Side-chain choices for a minibinder against TFB5

This site on TFB5, a subunit of the general transcription and DNA repair factor IIH, poses a mixed chemical problem. An 82-residue minibinder has to meet a strand edge with exposed backbone groups, along with a helical surface where nonpolar side chains lie among polar and charged ones.

Target sequence: MVSVLKGVPIECDPAMRQFLLYMSESSALGKKFILQDIDDTHVFVISELVNVLQERVGELVDQNAFFLTQK

Starting binder: PIIPLNNGGRSPRSRARVYLEFVRDAEGPDSPNYRSLSRVFDLIDTDRAAGRRALRRFREATPAPPPAVAALADELERALNN

At the start, the binder's N-terminal loop pairs with target P9 and E11, helix 1 lies across the target's helices, and helix 4 sits by target Q18, F19 and Y22. All structures and outcomes here come from comparing computed models, and none is measured. Each design makes one substitution in the parent, meaning the best binder so far.

1. I3→V shortens a binder loop residue that touches target V8 and I10 and pairs with the backbone of P9 and E11. The variant's affinity is estimated to be close to the parent's, so the parent stays. Valine keeps all these contacts, suggesting that the extra methyl group adds little.

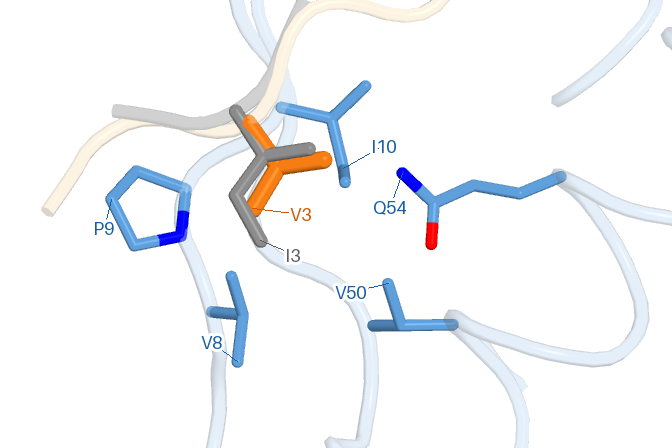
I3→V beside target V8, P9 and I10, with the old side chain gray, the new one orange and target residues blue. These views use one predicted model apiece and draw its polar contacts as dashes; the text follows the consensus of the predictions, so the two can differ.

2. R17→G removes a helix 1 side chain that rests against target N64. Compared with the parent, this binder shows a predicted gain in affinity, and it becomes the new parent. Glycine hardly reaches N64, but binder L5, N6 and N7 pick up contacts with target M16, V57 and C12, respectively. Removing arginine may let the loop settle closer.

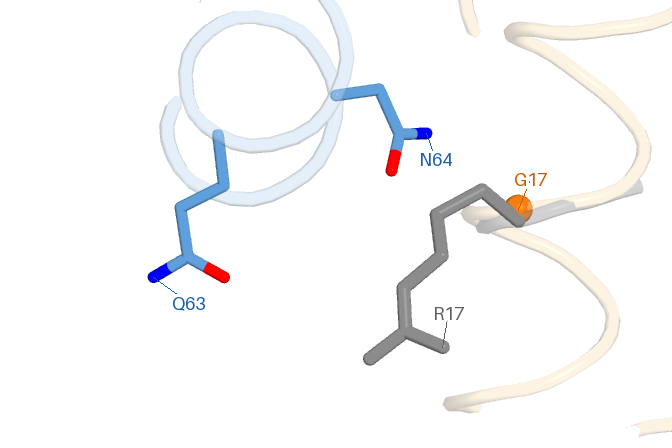
R17→G near target Q63 and N64.

3. A71→I enlarges a helix 4 residue that contacts target F19. Binding is expected to increase relative to the parent, and the substitution is carried forward. Isoleucine reaches target A15 and Q18 as well as F19, probably covering surface that alanine leaves open.

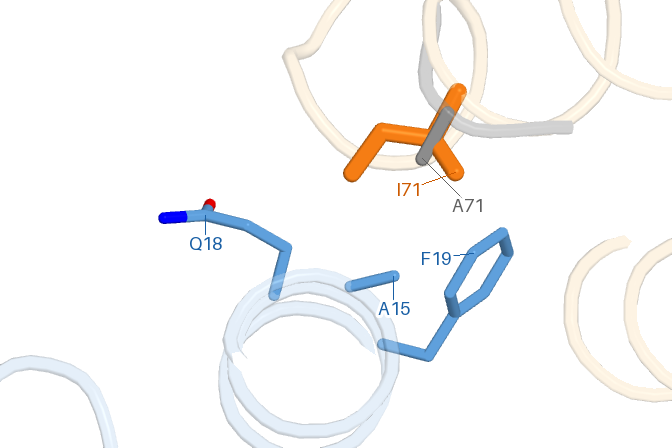
A71→I with target A15, Q18 and F19.

4. G9→M adds a side chain where the binder loop only grazes target V61. The variant is predicted to be less able to bind and is dropped. Methionine meets target N64, A65 and L68, so the contacts do not explain the loss. The loop may need glycine's backbone freedom.

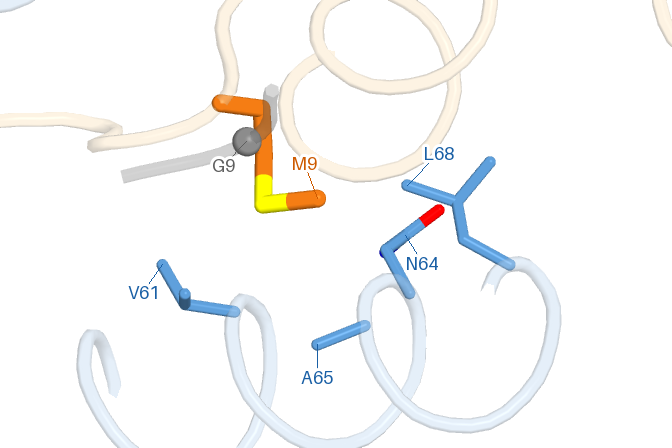
G9→M with target V61, N64, A65 and L68.

5. I71→E puts an acid at the helix 4 position covering target A15, Q18 and F19. Affinity is estimated to be lower than the parent's, so I71 stays. Glutamate keeps A15 and F19 but loses Q18, and its charge is probably costly to bury against those nonpolar side chains.

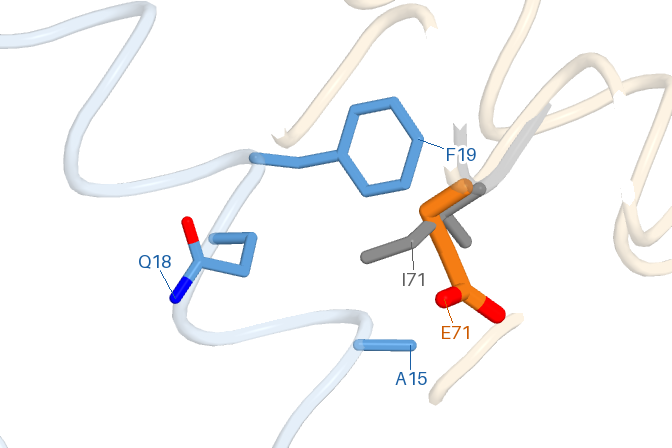
I71→E beside target A15, Q18 and F19.

6. E21→K reverses the charge of a helix 1 residue lying against target L60. Next to the parent, this binder shows a computed loss of affinity and is set aside. Lysine touches target L60 and F67, while binder V18 loses L60. That shift may contribute, as may a positive charge near target R56.

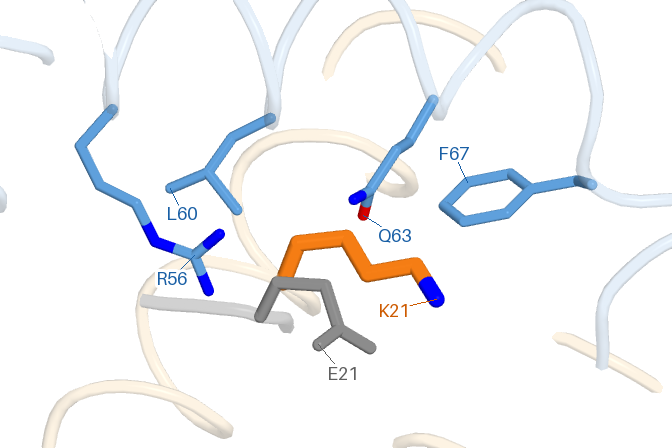
E21→K with target R56, L60 and F67.

7. V18→Q places an amide where helix 1 meets target L60, V61 and N64. Binding is expected to fall sharply, and the parent stands. Glutamine trades those contacts for a hydrogen bond to the backbone of target R56, and binder E21 and F22 both lose L60. The polar bond apparently cannot repay the disrupted hydrophobic cluster.

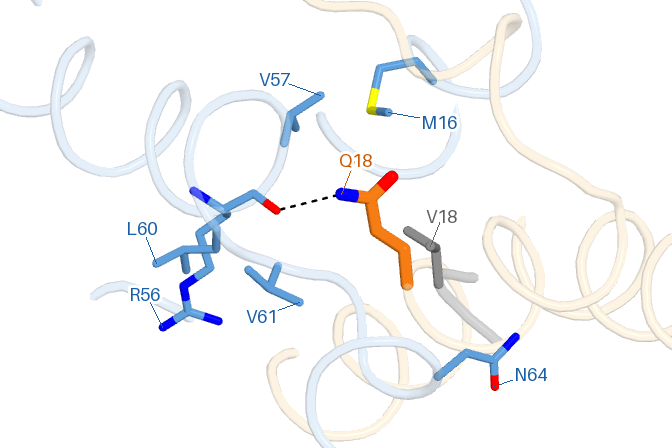
V18→Q among target R56, L60, V61 and N64.

8. L5→I moves the branch point of a loop residue nestled among target I10, L20, L53, Q54 and V57. The binder is predicted to be about as able to bind as before, and L5 is retained. Isoleucine loses L20 but keeps the rest, including backbone pairing with target E11, which seems sufficient.

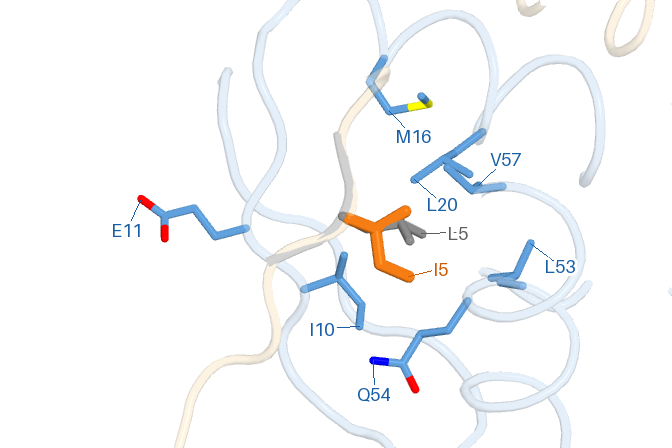
L5→I among target I10, L20, L53, Q54 and V57.

9. E21→I sets a branched hydrocarbon at the helix 1 position touching target L60. Estimated affinity is far lower than the parent's, so glutamate remains. Isoleucine contacts target L60 and Q63, but binder V18 loses L60, and binder L5 and N6 lose target Q54 and D13. As with lysine, replacing E21 seems to unsettle neighbouring packing.

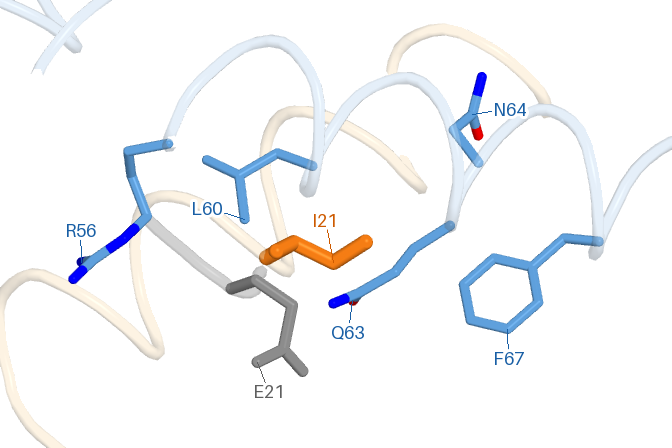
E21→I near target R56, L60 and Q63.

10. L5→F brings an aromatic ring into leucine's pocket of target I10, L20, L53, Q54 and V57. Relative to the parent, the binder shows a modelled loss of affinity and is not kept. Phenylalanine touches the same residues, so the cause is unclear, though a larger, flat ring may fit less comfortably.

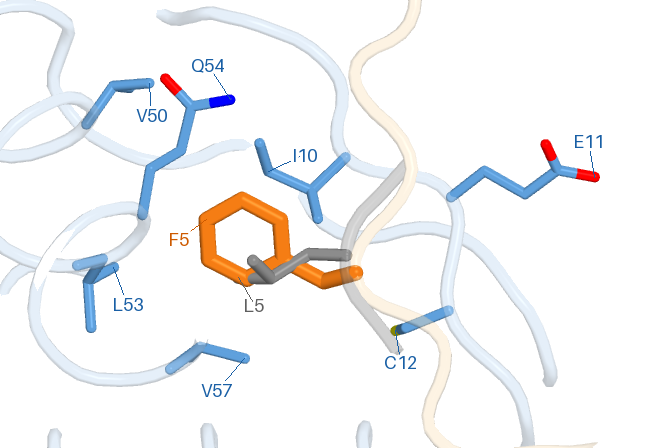
L5→F with target I10, L53, Q54 and V57.

11. L5→H offers that same pocket a polar ring, at the residue that pairs with target E11. Binding is expected to decrease greatly, and leucine stays. Histidine loses both the pocket and the pairing, touching target D13 instead, while binder I3 loses its backbone bond to target P9. A nonpolar anchor here probably holds the loop in register.

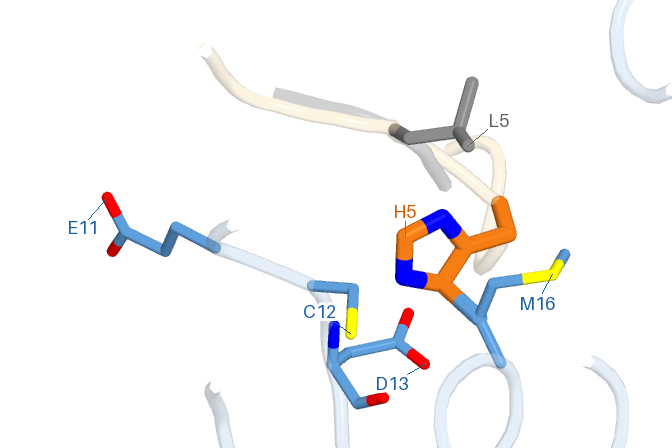
L5→H near target E11, C12, D13 and M16, with the old binder laid onto the new pose.

12. E27→W replaces a helix 1 residue that both leans on and hydrogen-bonds to target Y22. The change is predicted to leave the binder much less able to bind, and it is discarded. Tryptophan still touches Y22 but lacks the hydrogen bond, suggesting that an acceptor for the tyrosine hydroxyl matters more than added surface.

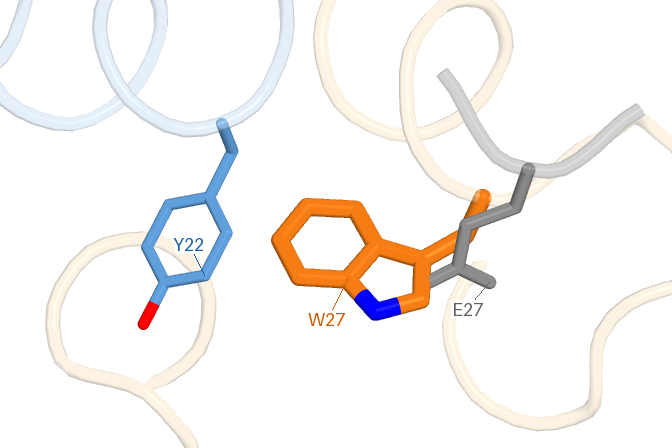
E27→W beside target Y22.

13. A26→W puts a bulky ring on helix 1 where alanine meets target Y22. Affinity is estimated to be far below that of the parent, which is retained. The modelling yields no reliable bound arrangement, so there are no new contacts to interpret. Lack of room is a plausible cause.

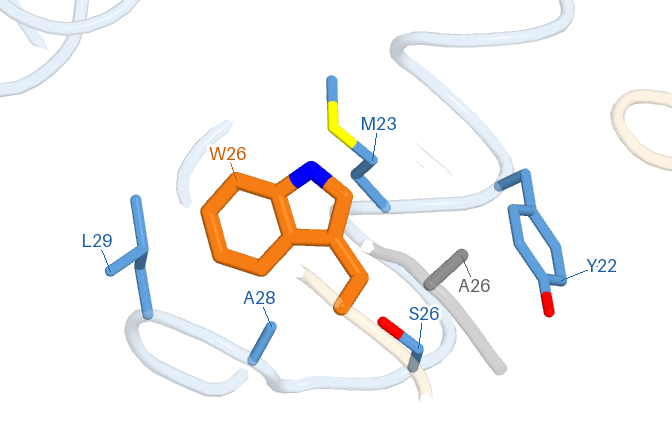
A26→W with target Y22, M23 and S26.

14. N6→I replaces a loop amide that hydrogen-bonds to the backbone of target D13. In comparison to the parent, this binder shows a predicted loss of affinity, so N6 stays. Isoleucine contacts target V57 instead, which apparently does not compensate for losing a polar link to D13.

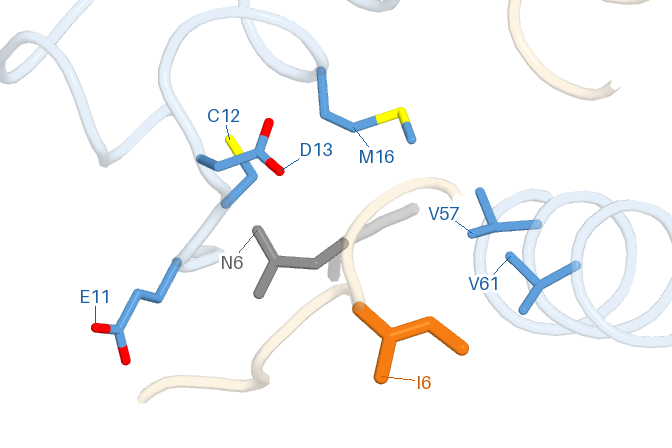
N6→I near target D13, V57 and V61.

15. A26→L gives the helix 1 alanine against target Y22 a larger aliphatic side chain. Binding is expected to drop steeply, and the parent is unchanged. Leucine touches target M23 as well as Y22. Together with the tryptophan result, this suggests the helices approach too closely here for a bulky residue.

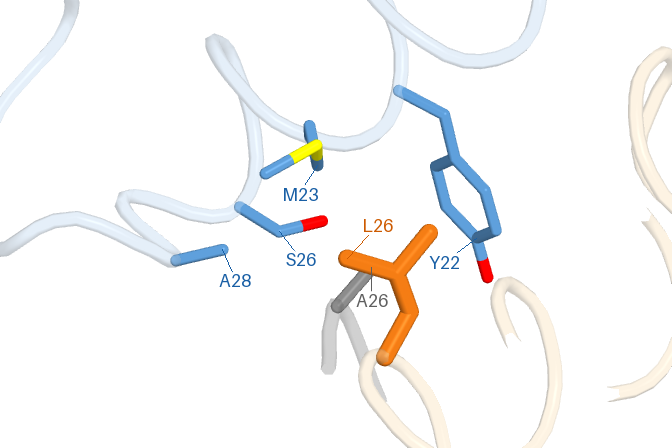
A26→L with target Y22, M23, S26 and A28.

16. F41→M changes a helix 2 residue that only brushes target N64. The binder is predicted to be roughly as able to bind as the parent, which stays. Methionine makes no consistent target contact, as fits a position at the edge of the interface.

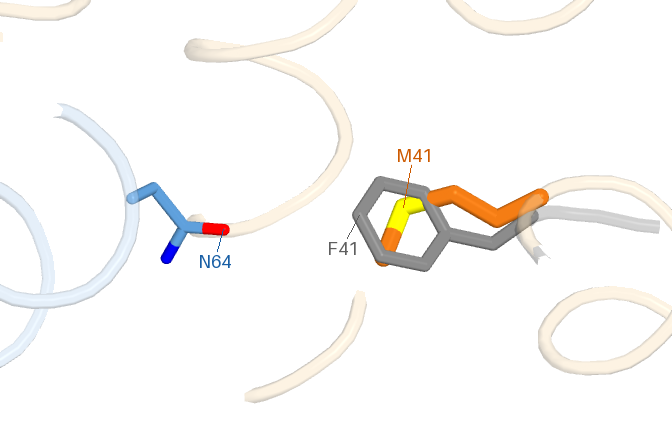
F41→M near target N64.

17. F22→L trims a helix 1 residue surrounded by target M16, F19, M23, V57 and L60. Affinity is estimated to be higher than the parent's, and the substitution is kept. Leucine holds all of these except V57, and binder V23 now reaches target F19. Binder N7 gains a hydrogen bond to target D13 as N6 loses its own. The smaller side chain may let the helix seat better.

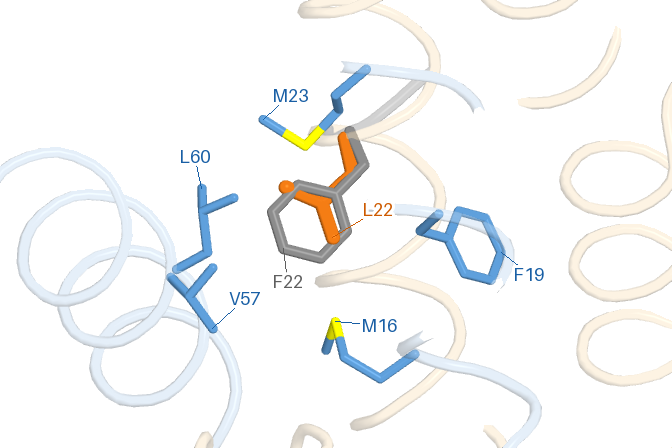
F22→L among target M16, F19, M23, V57 and L60.

The best design overall carries R17→G/F22→L/A71→I. It has a confidently modelled interface and is predicted to bind far better than the start.

Final binder: PIIPLNNGGRSPRSRAGVYLELVRDAEGPDSPNYRSLSRVFDLIDTDRAAGRRALRRFREATPAPPPAVAILADELERALNN

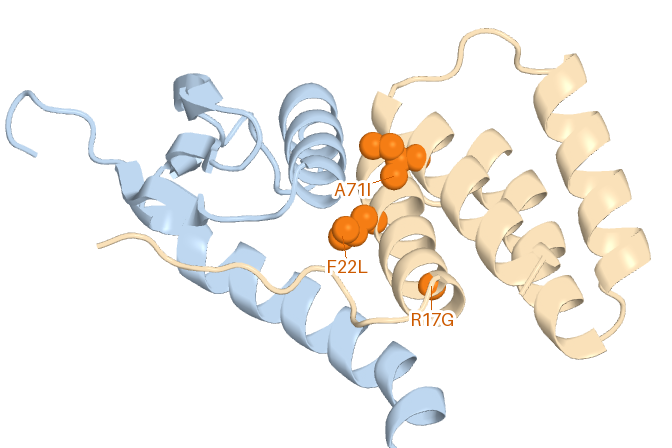
The final complex, with the target pale blue, the binder pale orange and the side chains that differ from the start as orange spheres.

For this target, the predictions favor aliphatic side chains of the right size at the main contacts. These are binder leucine or isoleucine at 5 for the pocket beside target I10, valine at 18 against target L60 and V61, leucine at 22 among target M16, F19 and M23, and isoleucine at 71 over target A15 and F19. Isoleucine or valine at binder position 3 supports pairing with the strand edge.

Around that core, the models favor keeping binder E21, the E27 hydrogen bond to target Y22, and a loop asparagine bonded to target D13. They prefer small residues at binder G9, G17 and A26, while position 41 appears to matter little. They disfavor rings at 5, polar replacements at 18 or 71, and bulk at 26, even when a larger side chain touches more of the target.